Student: The target is peptidyl-prolyl cis-trans isomerase C: MFGWNKKKKTASARHILVSDREQCEALKAVIEAGADFAEVAKQHSTCPSGKNGGDLGSFRERQMVKEFNDVVFSAELHKVHGPVKTQFGYHLIEITERSTDK

The starting antibody Fv is: VH: EVQLQQSGTVLARPGTSVKMSCKASGYTSSIYYMHWVKQRPGQGLEWIGSIEEETGKPNYKQKFKGKAKLTAVTSASTAYMEVNSLTNEDSAVYYCTRTKFLGTPYYWGQGTLVTVSA VL: DIQMTQTTSSLSASLGDRVTIGCRASQDVTANLNWYQQKPDGAVRLLIYYADSLESGVPSRFSGSGSGTHFSLTISNLEQEDIGTYFCHQFKDLPLTFGSGTKLEIK

Backbone model:
């Protein structure tokens, strides 16, 4: 009974999670200087998604905590955003697809 | 669609242990957490803890550390909770609920009733 | 820990009535707040997520409002099937916590 076409927004993203804000900032700088996001995620992320380059797959708007959601559904695609603070620590986020950006 | 099927009612004696299960149906490639929630008769809901299904890494509310043990068998899409050293205070309905990473608990199991009596 | 408070433990109302159930968080949860219905048989159903978003398949007579620390669930045009207990729930921080519940009875 769910998932009927109700004009919901969707997005795909990858992320890197670390517990230290300064480490998060340093990783962001390294990626902005040319390091591969997926390799940094594999080496440093504390989230299980790190094994797959930080890939979180696809999800709907408002399915995740507000702080993460707002970045994914408003920020520029294909750029690294963060640090974003959640209950798990500090995230770097890259939005790879968003249903409203066609 | 995800459905959560919990194991059946348990009648237990004080001082023993109970292990209950929560089997998920419906597959996705997302990262999932199984949460466990206690409800004593006529009372509200209390979070016990969660387990990262892929890694088996648990997280417990402090009062349940050592009292509850969370495990998961990823290949069977099944999470387990064992509650030890049972007393009357452990008589409750226990729910499982599954979330994606950072997600809302959308789907709930039907509950497992545990009754502890001499 | 973030404490969730529902000051009204039970509520009695008539069919067709409009009721509002309140919930307060001890700390700012932004919009990381859900409302659940527990039927008398124990089945738990998500009604409202993200403070004010109606879950798919939930009747539009249910609505949520609020942000931060003060939240409400409103049920308009009460029907017999609305009998049950209503819980707010925050998912901003661990441990996850729930309100004590508001039992709704229909007279």
């Amino acid at each position: 009974m769910f998932g009927w076409n109700k004009k919901k927004k969707t997005a795909s993203a990858r992320h890197i999670l670390v517990s230290d804000r300064e480490q998060c900032e340093a990783l962001k700088a390294v990626i902005e200087a040319g390091a591969d996001f997926a390799e940094v995620a594999k080496q440093h992320s504390t989230c299980p998604s790190g094994k797959n380059g930080g890939d979180l797959g696809s999800f709907r708007e408002r399915q995740m905590v507000k702080e993460f959601n707002d970045v994914v559904f408003s920020a520029e695609l294909h750029k690294v955003h963060g640090p974003v603070k959640t209950q798990f620590g500090y995230h770097l986020i890259e939005i790879t697809e968003r249903s409203t950006d066609k | 669609e995800v459905q959560l099927q919990q194991s059946g009612t348990v009648l237990a004696r004080p001082g023993t242990s109970v292990k209950m299960s929560c089997k998920a149906s419906g597959y996705t490639s997302s990262i999932y957490y199984m949460h466990w929630v206690k409800q004593r008769p006529g009372q509200g809901l209390e979070w016990i803890g969660s387990i990262e299904e892929e890694t088996g890494k648990p997280n417990y509310k402090q009062k349940f550390k050592g009292k509850a043990k969370l495990t998961a068998v990823t290949s069977a899409s099944t999470a387990y909770m064992e509650v030890n050293s049972l007393t009357n205070e452990d008589s409750a309905v226990y729910y499982c609920t599954r979330t994606k990473f950072l997600g809302t608990p959308y789907y709930w199991g039907q509950g497992t009733l545990v009754t502890v009596s001499a | 820990d973030i404490q969730m408070t529902q000051t009204t433990s039970s509520l009695s109302a008539s069919l067709g009535d409009r009721v509002t159930i309140g919930c307060r968080a001890s700390q700012d949860v932004t919009a990381n707040l859900n409302w659940y219905q527990q039927k008398p048989d124990g089945a738990v159903r998500l009604l409202i997520y993200y403070a004010d978003s109606l879950e798919s398949g939930v009747p539009s007579r249910f609505s949520g409002s609020g942000s931060g620390t003060h939240f409400s669930l409103t049920i308009s045009n009460l029907e017999q099937e609305d009998i049950g207990t209503y819980f707010c729930h925050q998912f901003k921080d661990l441990p996850l916590t729930f309100g004590s519940g508001t039992k709704l009875e229909i007279k």

Where do they meet?

Tutor: Every structure and binding outcome here is a prediction, with nothing measured. Numbering is sequential along each chain, and residues without VH or VL belong to the target. CDR-H3 reaches into a largely hydrophobic pocket lined by H15, C47, M64, F68, T86, F88 and H91. Other VH loops touch P48 and S49, while VL meets V65 and a polar rim including R62, K66, E67, N69 and Q87.

Student: What does VL F91L, in CDR-L3, do?

Tutor: It gives a predicted gain and becomes the baseline. Leucine keeps the backbone hydrogen bond to Q87 but gives up the ring's packing on V65. VL K92 trades its salt bridge with E67 for packing, and VL Y50 loses a hydrogen bond to K66. These contacts don't explain the improvement.

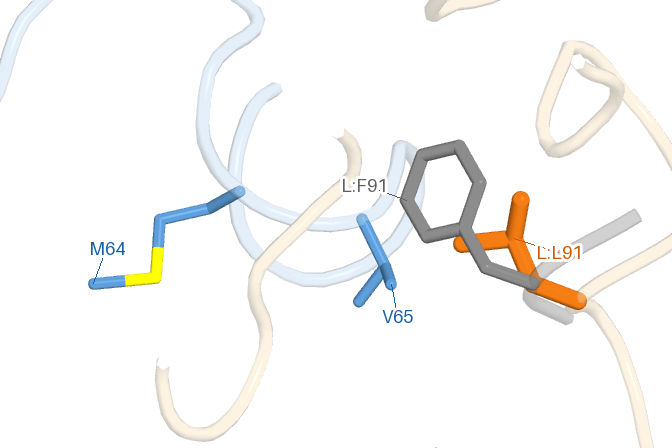
VL F91L near M64 and V65, with the old side chain gray, the new one orange and target residues blue. Dashes in these pictures mark polar contacts in a single prediction; the text follows the consensus of the predictions, so the two can differ.

Student: And VH I31G, in CDR-H1?

Tutor: The calculation strongly disfavors it. Isoleucine rests against P48 and S49, whereas the glycine mutant has no reliable docking position. Removing the side chain probably sacrifices that support and loosens the loop.

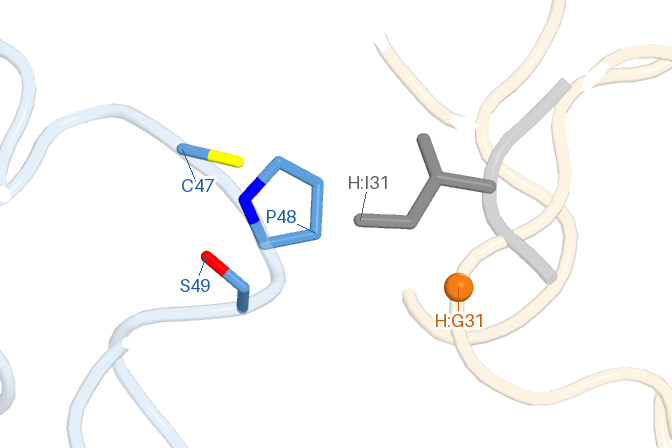
VH I31G beside C47, P48 and S49.

Student: What about VH Y33F, in the same loop?

Tutor: The prediction is essentially unchanged, so the baseline stays. Both rings lie against F88, suggesting that the tyrosine hydroxyl contributes little.

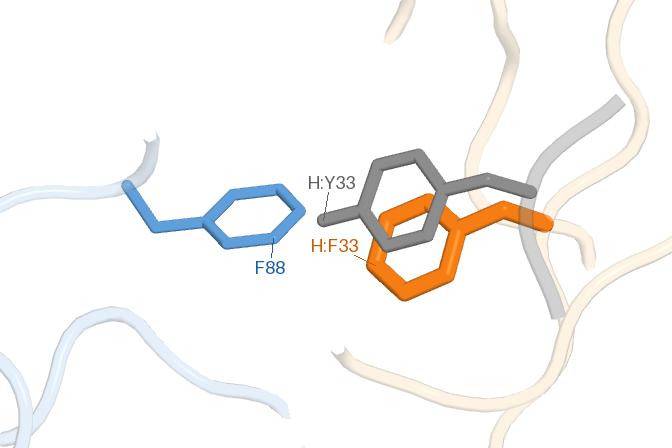
VH Y33F with F88.

Student: How does VH F101L, in CDR-H3, fare together with VL L91M?

Tutor: The pair brings a large predicted loss. The phenylalanine touches H15, C47, L56 and F88, but leucine reaches only C47. Methionine preserves the backbone bond to Q87. An underfilled pocket is a plausible cause, though neither replacement is tested alone.

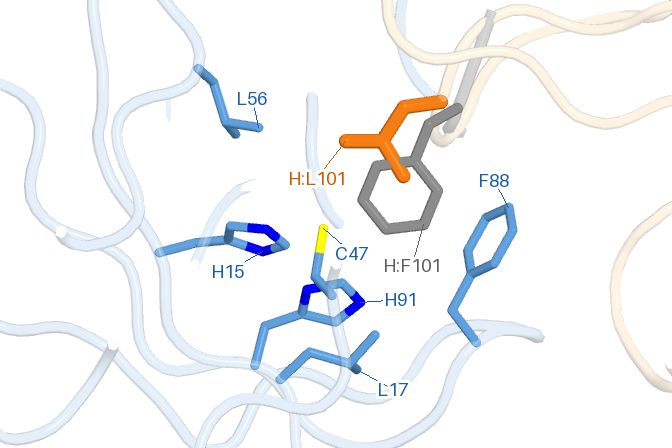
VH F101L among H15, L17, C47, L56, F88 and H91.

Student: What happens with VH T104M, further along CDR-H3?

Tutor: It is heavily disfavored by the calculation. Threonine hydrogen-bonds to the backbone of R62 and Q63 and nestles against Q63, M64 and V65. With methionine, the complex cannot be placed with confidence. A longer side chain lacking a hydroxyl probably suits this close, polar fit poorly.

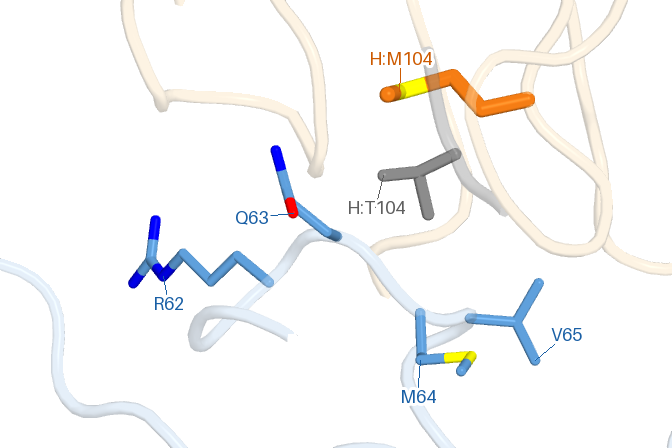
VH T104M, overlaid on the earlier design's pose, with R62, Q63, M64 and V65.

Student: And VL E55Q, in CDR-L2?

Tutor: The calculation favors it, and it joins the baseline. Neither residue makes a lasting contact with the target, so contacts offer no explanation. Removing a negative charge might act indirectly, perhaps on neighboring loops.

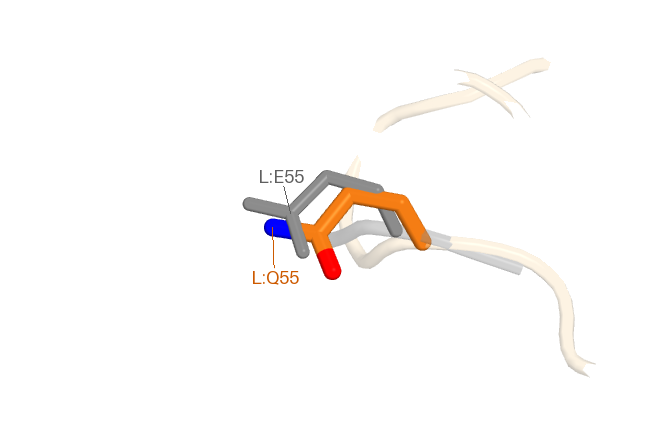
VL E55Q, with no target residue close enough to draw.

Student: What comes of VH L102Q, in CDR-H3?

Tutor: A large predicted loss. Leucine sits among M64, V65, F68, T86, F88 and H91. Glutamine keeps the backbone bond with V65 and adds hydrogen bonds to T86 and H91, but loses packing on F68 and H91. The new bonds probably cannot repay the cost of burying a polar amide.

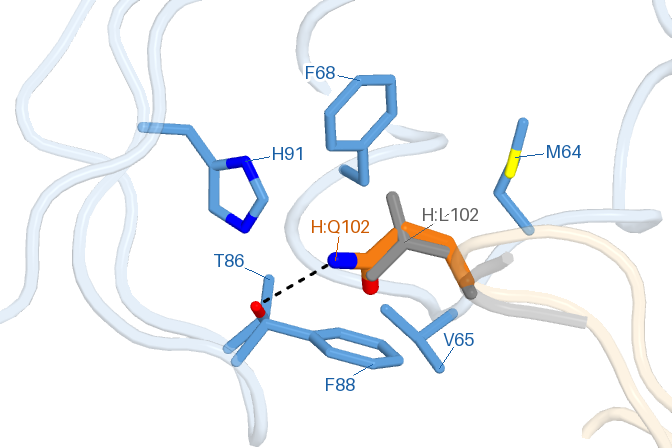
VH L102Q among M64, V65, F68, T86, F88 and H91.

Student: How about VH E52L, in CDR-H2?

Tutor: That mutant is disfavored by the calculation. Both side chains touch P48, so the extra hydrophobicity finds no new partner. Elsewhere VH T104 gains backbone bonds, while VH F101 loses H91 and VH L102 loses V65. Those mixed shifts leave the cause unclear.

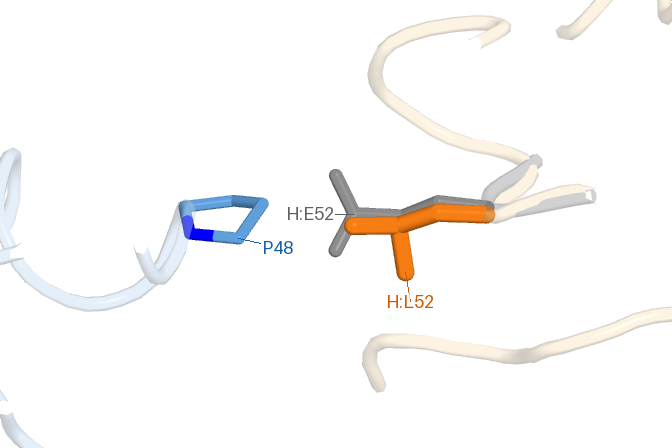
VH E52L against P48.

Student: What if VH P105K, in CDR-H3, comes with VL S53D, in CDR-L2?

Tutor: Together they yield a predicted gain, and both enter the baseline. The serine hydrogen-bonds to R62, whereas aspartate forms salt bridges with both K8 and R62. VH 105 has no persistent contact either way, though neighboring VH T104 gains bonds to the backbone of R62 and Q63. Charge pairing is an appealing explanation, but the credit cannot be divided.

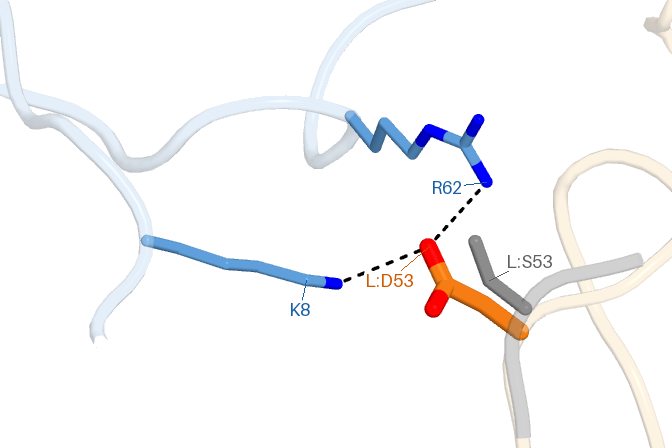
VL S53D with K8 and R62.

Student: And VH Y33T with VH G103P, in CDR-H3?

Tutor: The calculation disfavors this combination by a wide margin. Threonine loses the ring's contact with F88. Proline, like glycine, only grazes Q63, M64 and V65, but its neighbors slip: VH F101 leaves L56 and VH T104 leaves V65. The missing ring, a constrained backbone or both could be responsible.

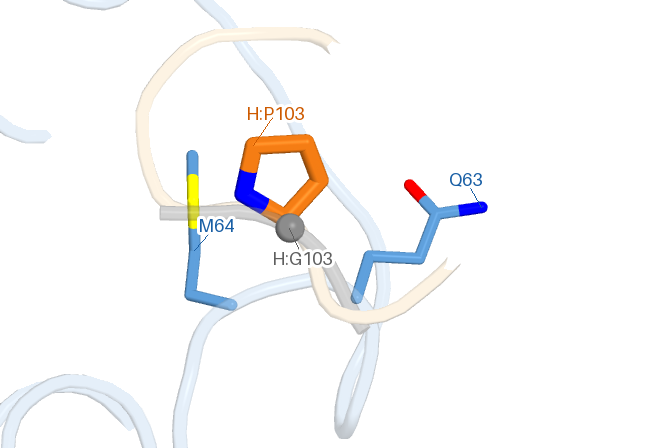
VH G103P near Q63 and M64.

Student: What does VL L91H do?

Tutor: It comes out about level, and leucine stays. Histidine retains the hydrogen bond to Q87. Because that bond uses the binder's backbone, it makes sense that it survives different side chains.

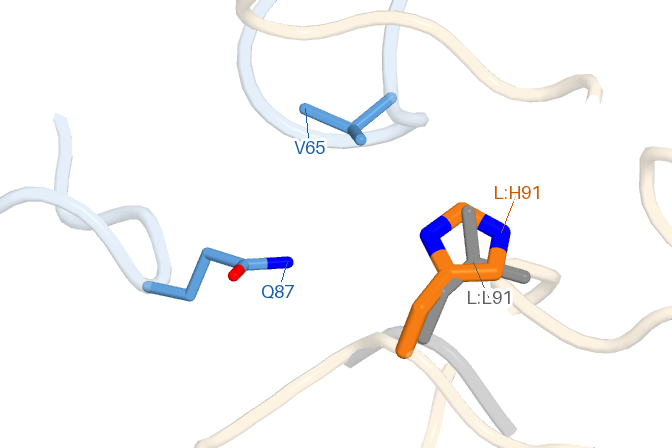
VL L91H near V65 and Q87.

Student: How does VL Y50A, in CDR-L2, compare?

Tutor: It shows a predicted loss. Tyrosine spreads across R62, K66 and N69 and hydrogen-bonds to N69. Alanine keeps only R62, through packing and a backbone bond. VL K92 regains its salt bridge with E67, but apparently that cannot make up for the ring's coverage.

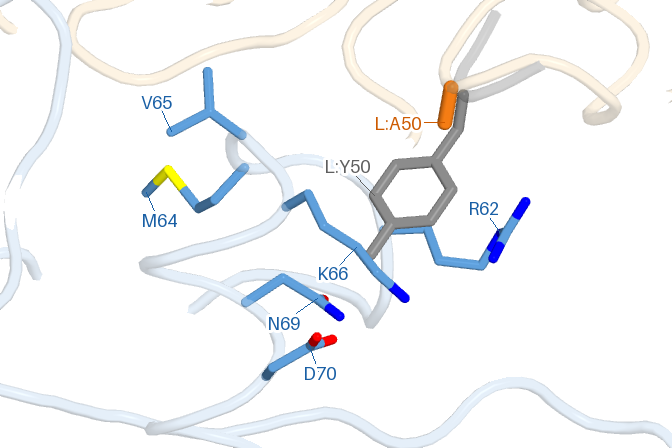
VL Y50A with R62, M64, V65, K66, N69 and D70.

Student: And VH F101K?

Tutor: The predicted loss is large. Lysine still touches C47 and F88 but loses H15 and L56. A flexible, charged chain is probably a poor substitute for a flat ring in this pocket, and here there is no second replacement to share the blame.

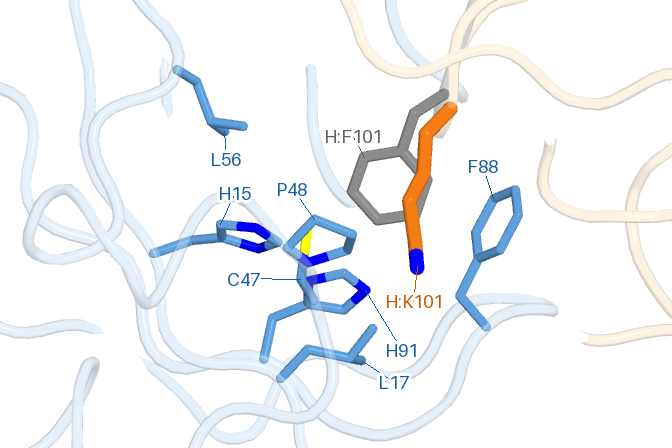
VH F101K among H15, L17, C47, P48, L56, F88 and H91.

Student: What about VL A31Y, in CDR-L1, plus VL Y50D?

Tutor: They are strongly disfavored by the calculation. The new tyrosine touches K66, as alanine does. Aspartate gives up the ring's contacts, making just a backbone bond to R62 and no salt bridge. VH T104 also loses its bonds to R62 and Q63. This fits the alanine result at VL 50, although VL A31Y may contribute.

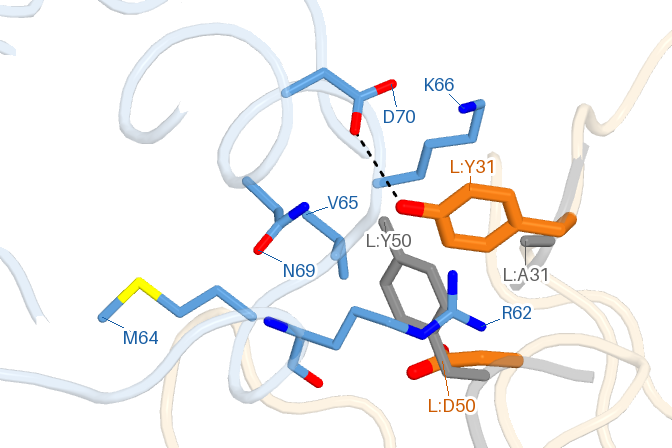
VL Y50D and VL A31Y with R62, M64, V65, K66, N69 and D70.

Student: What happens with VH L102W?

Tutor: The calculation has no clear preference, so leucine remains. Tryptophan keeps leucine's contacts and extends to H15, C47, L56 and V65. Meanwhile VH F101 loses H15, C47 and F88. The bigger ring seems to take over its neighbor's space, which could cancel any benefit.

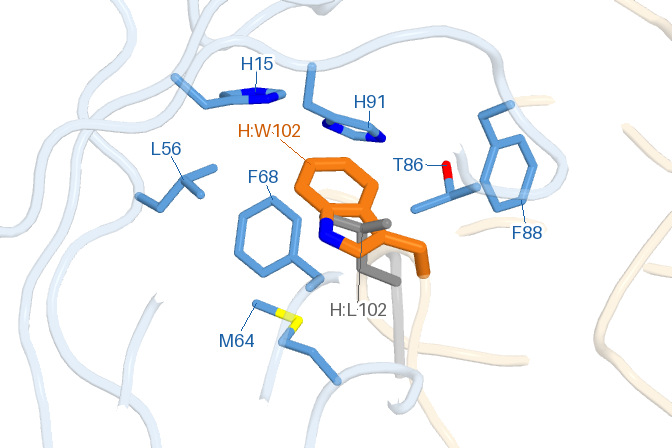
VH L102W among H15, L56, M64, F68, T86, F88 and H91.

Student: And VH G103Y?

Tutor: There is little predicted change, and it is not carried forward. Where glycine hardly reaches the target, tyrosine lies against Q63 and M64 and hydrogen-bonds to Q63. However, VH L102 loses T86, and VH T104 loses its bond to R62 and its packing on Q63. Bulk evidently fits, so size alone is unlikely to explain the proline mutant.

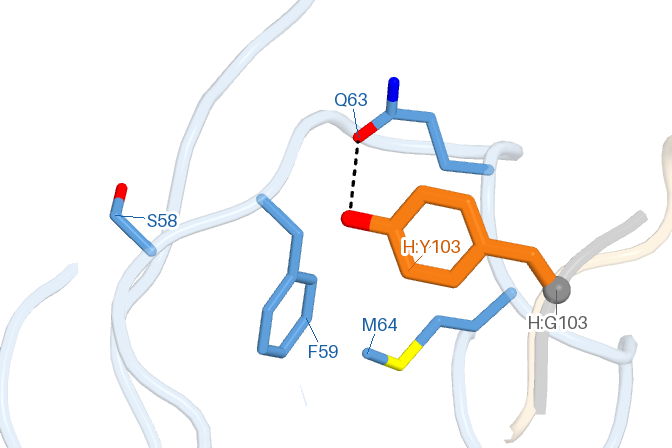
VH G103Y near S58, F59, Q63 and M64.

Student: How does VH E54Q, in CDR-H2, turn out?

Tutor: About even in the calculation, leaving the baseline as it is. Glutamate's salt bridge with K51 disappears, and glutamine only brushes P48. VH I31 picks up S49 and VH T55 picks up P48. The bridge may be worth little, or those contacts may compensate.

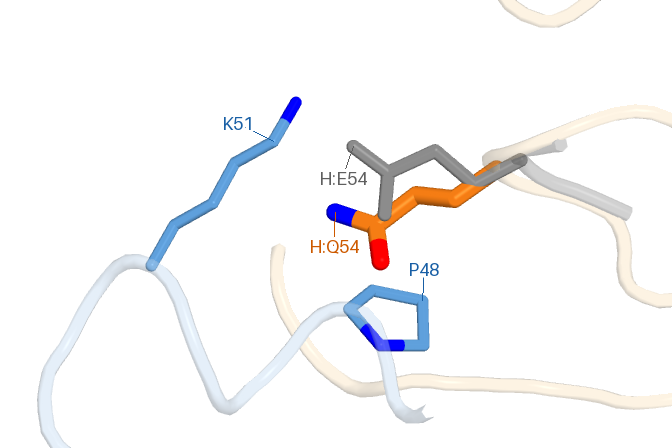
VH E54Q near P48 and K51.

Student: What about VH Y33Q with VH F101Y?

Tutor: Neither a predicted gain nor a loss, so neither replacement is kept. Glutamine largely withdraws from F88. The new tyrosine keeps C47 and F88, exchanging H15 and L56 for L17 and P48. This suggests that another aromatic can serve at VH 101 and that the ring at VH 33 is dispensable, at least in this pairing.

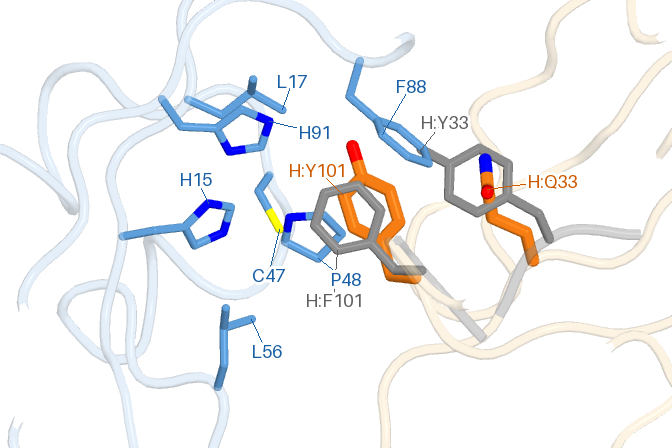
VH F101Y and VH Y33Q with H15, L17, C47, P48, L56, F88 and H91.

Student: Which design is best overall?

Tutor: The baseline carrying VL F91L, VL E55Q, VL S53D and VH P105K. The calculation favors it greatly over the start and models its interface with confidence.

Its sequence is: VH: EVQLQQSGTVLARPGTSVKMSCKASGYTSSIYYMHWVKQRPGQGLEWIGSIEEETGKPNYKQKFKGKAKLTAVTSASTAYMEVNSLTNEDSAVYYCTRTKFLGTKYYWGQGTLVTVSA VL: DIQMTQTTSSLSASLGDRVTIGCRASQDVTANLNWYQQKPDGAVRLLIYYADDLQSGVPSRFSGSGSGTHFSLTISNLEQEDIGTYFCHQLKDLPLTFGSGTKLEIK

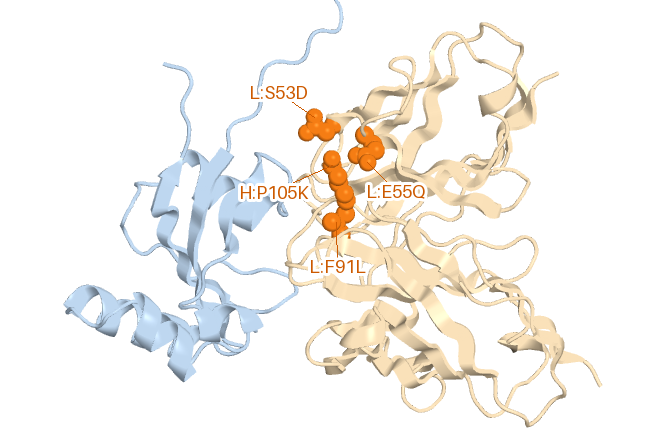
The final complex, with the target pale blue, the binder pale orange and side chains that differ from the start as orange spheres.

Student: So what does this target want from a binder?

Tutor: The predictions favor an interface built around CDR-H3: an aromatic ring at VH 101 against C47 and F88, a hydrophobic side chain at VH 102 among M64, F68 and F88, and threonine at VH 104 beside the backbone of R62 and Q63. Around that core, they favor isoleucine at VH 31 against P48 and tyrosine at VL 50 across R62, K66 and N69.

Aspartate at VL 53, facing K8 and R62, is favored in combination with lysine at VH 105. Glutamine does better than glutamate at VL 55, and leucine better than phenylalanine at VL 91, for reasons the contacts don't reveal.

The calculation argues against lysine at VH 101, glutamine at VH 102, methionine at VH 104, leucine at VH 52, and stripping the side chain back at VH 31 or VL 50. Proline at VH 103 is suspect, though never tested alone. Extra bulk at VH 102 or VH 103 brings no predicted gain, apparently because neighbors lose contacts as the new ones form.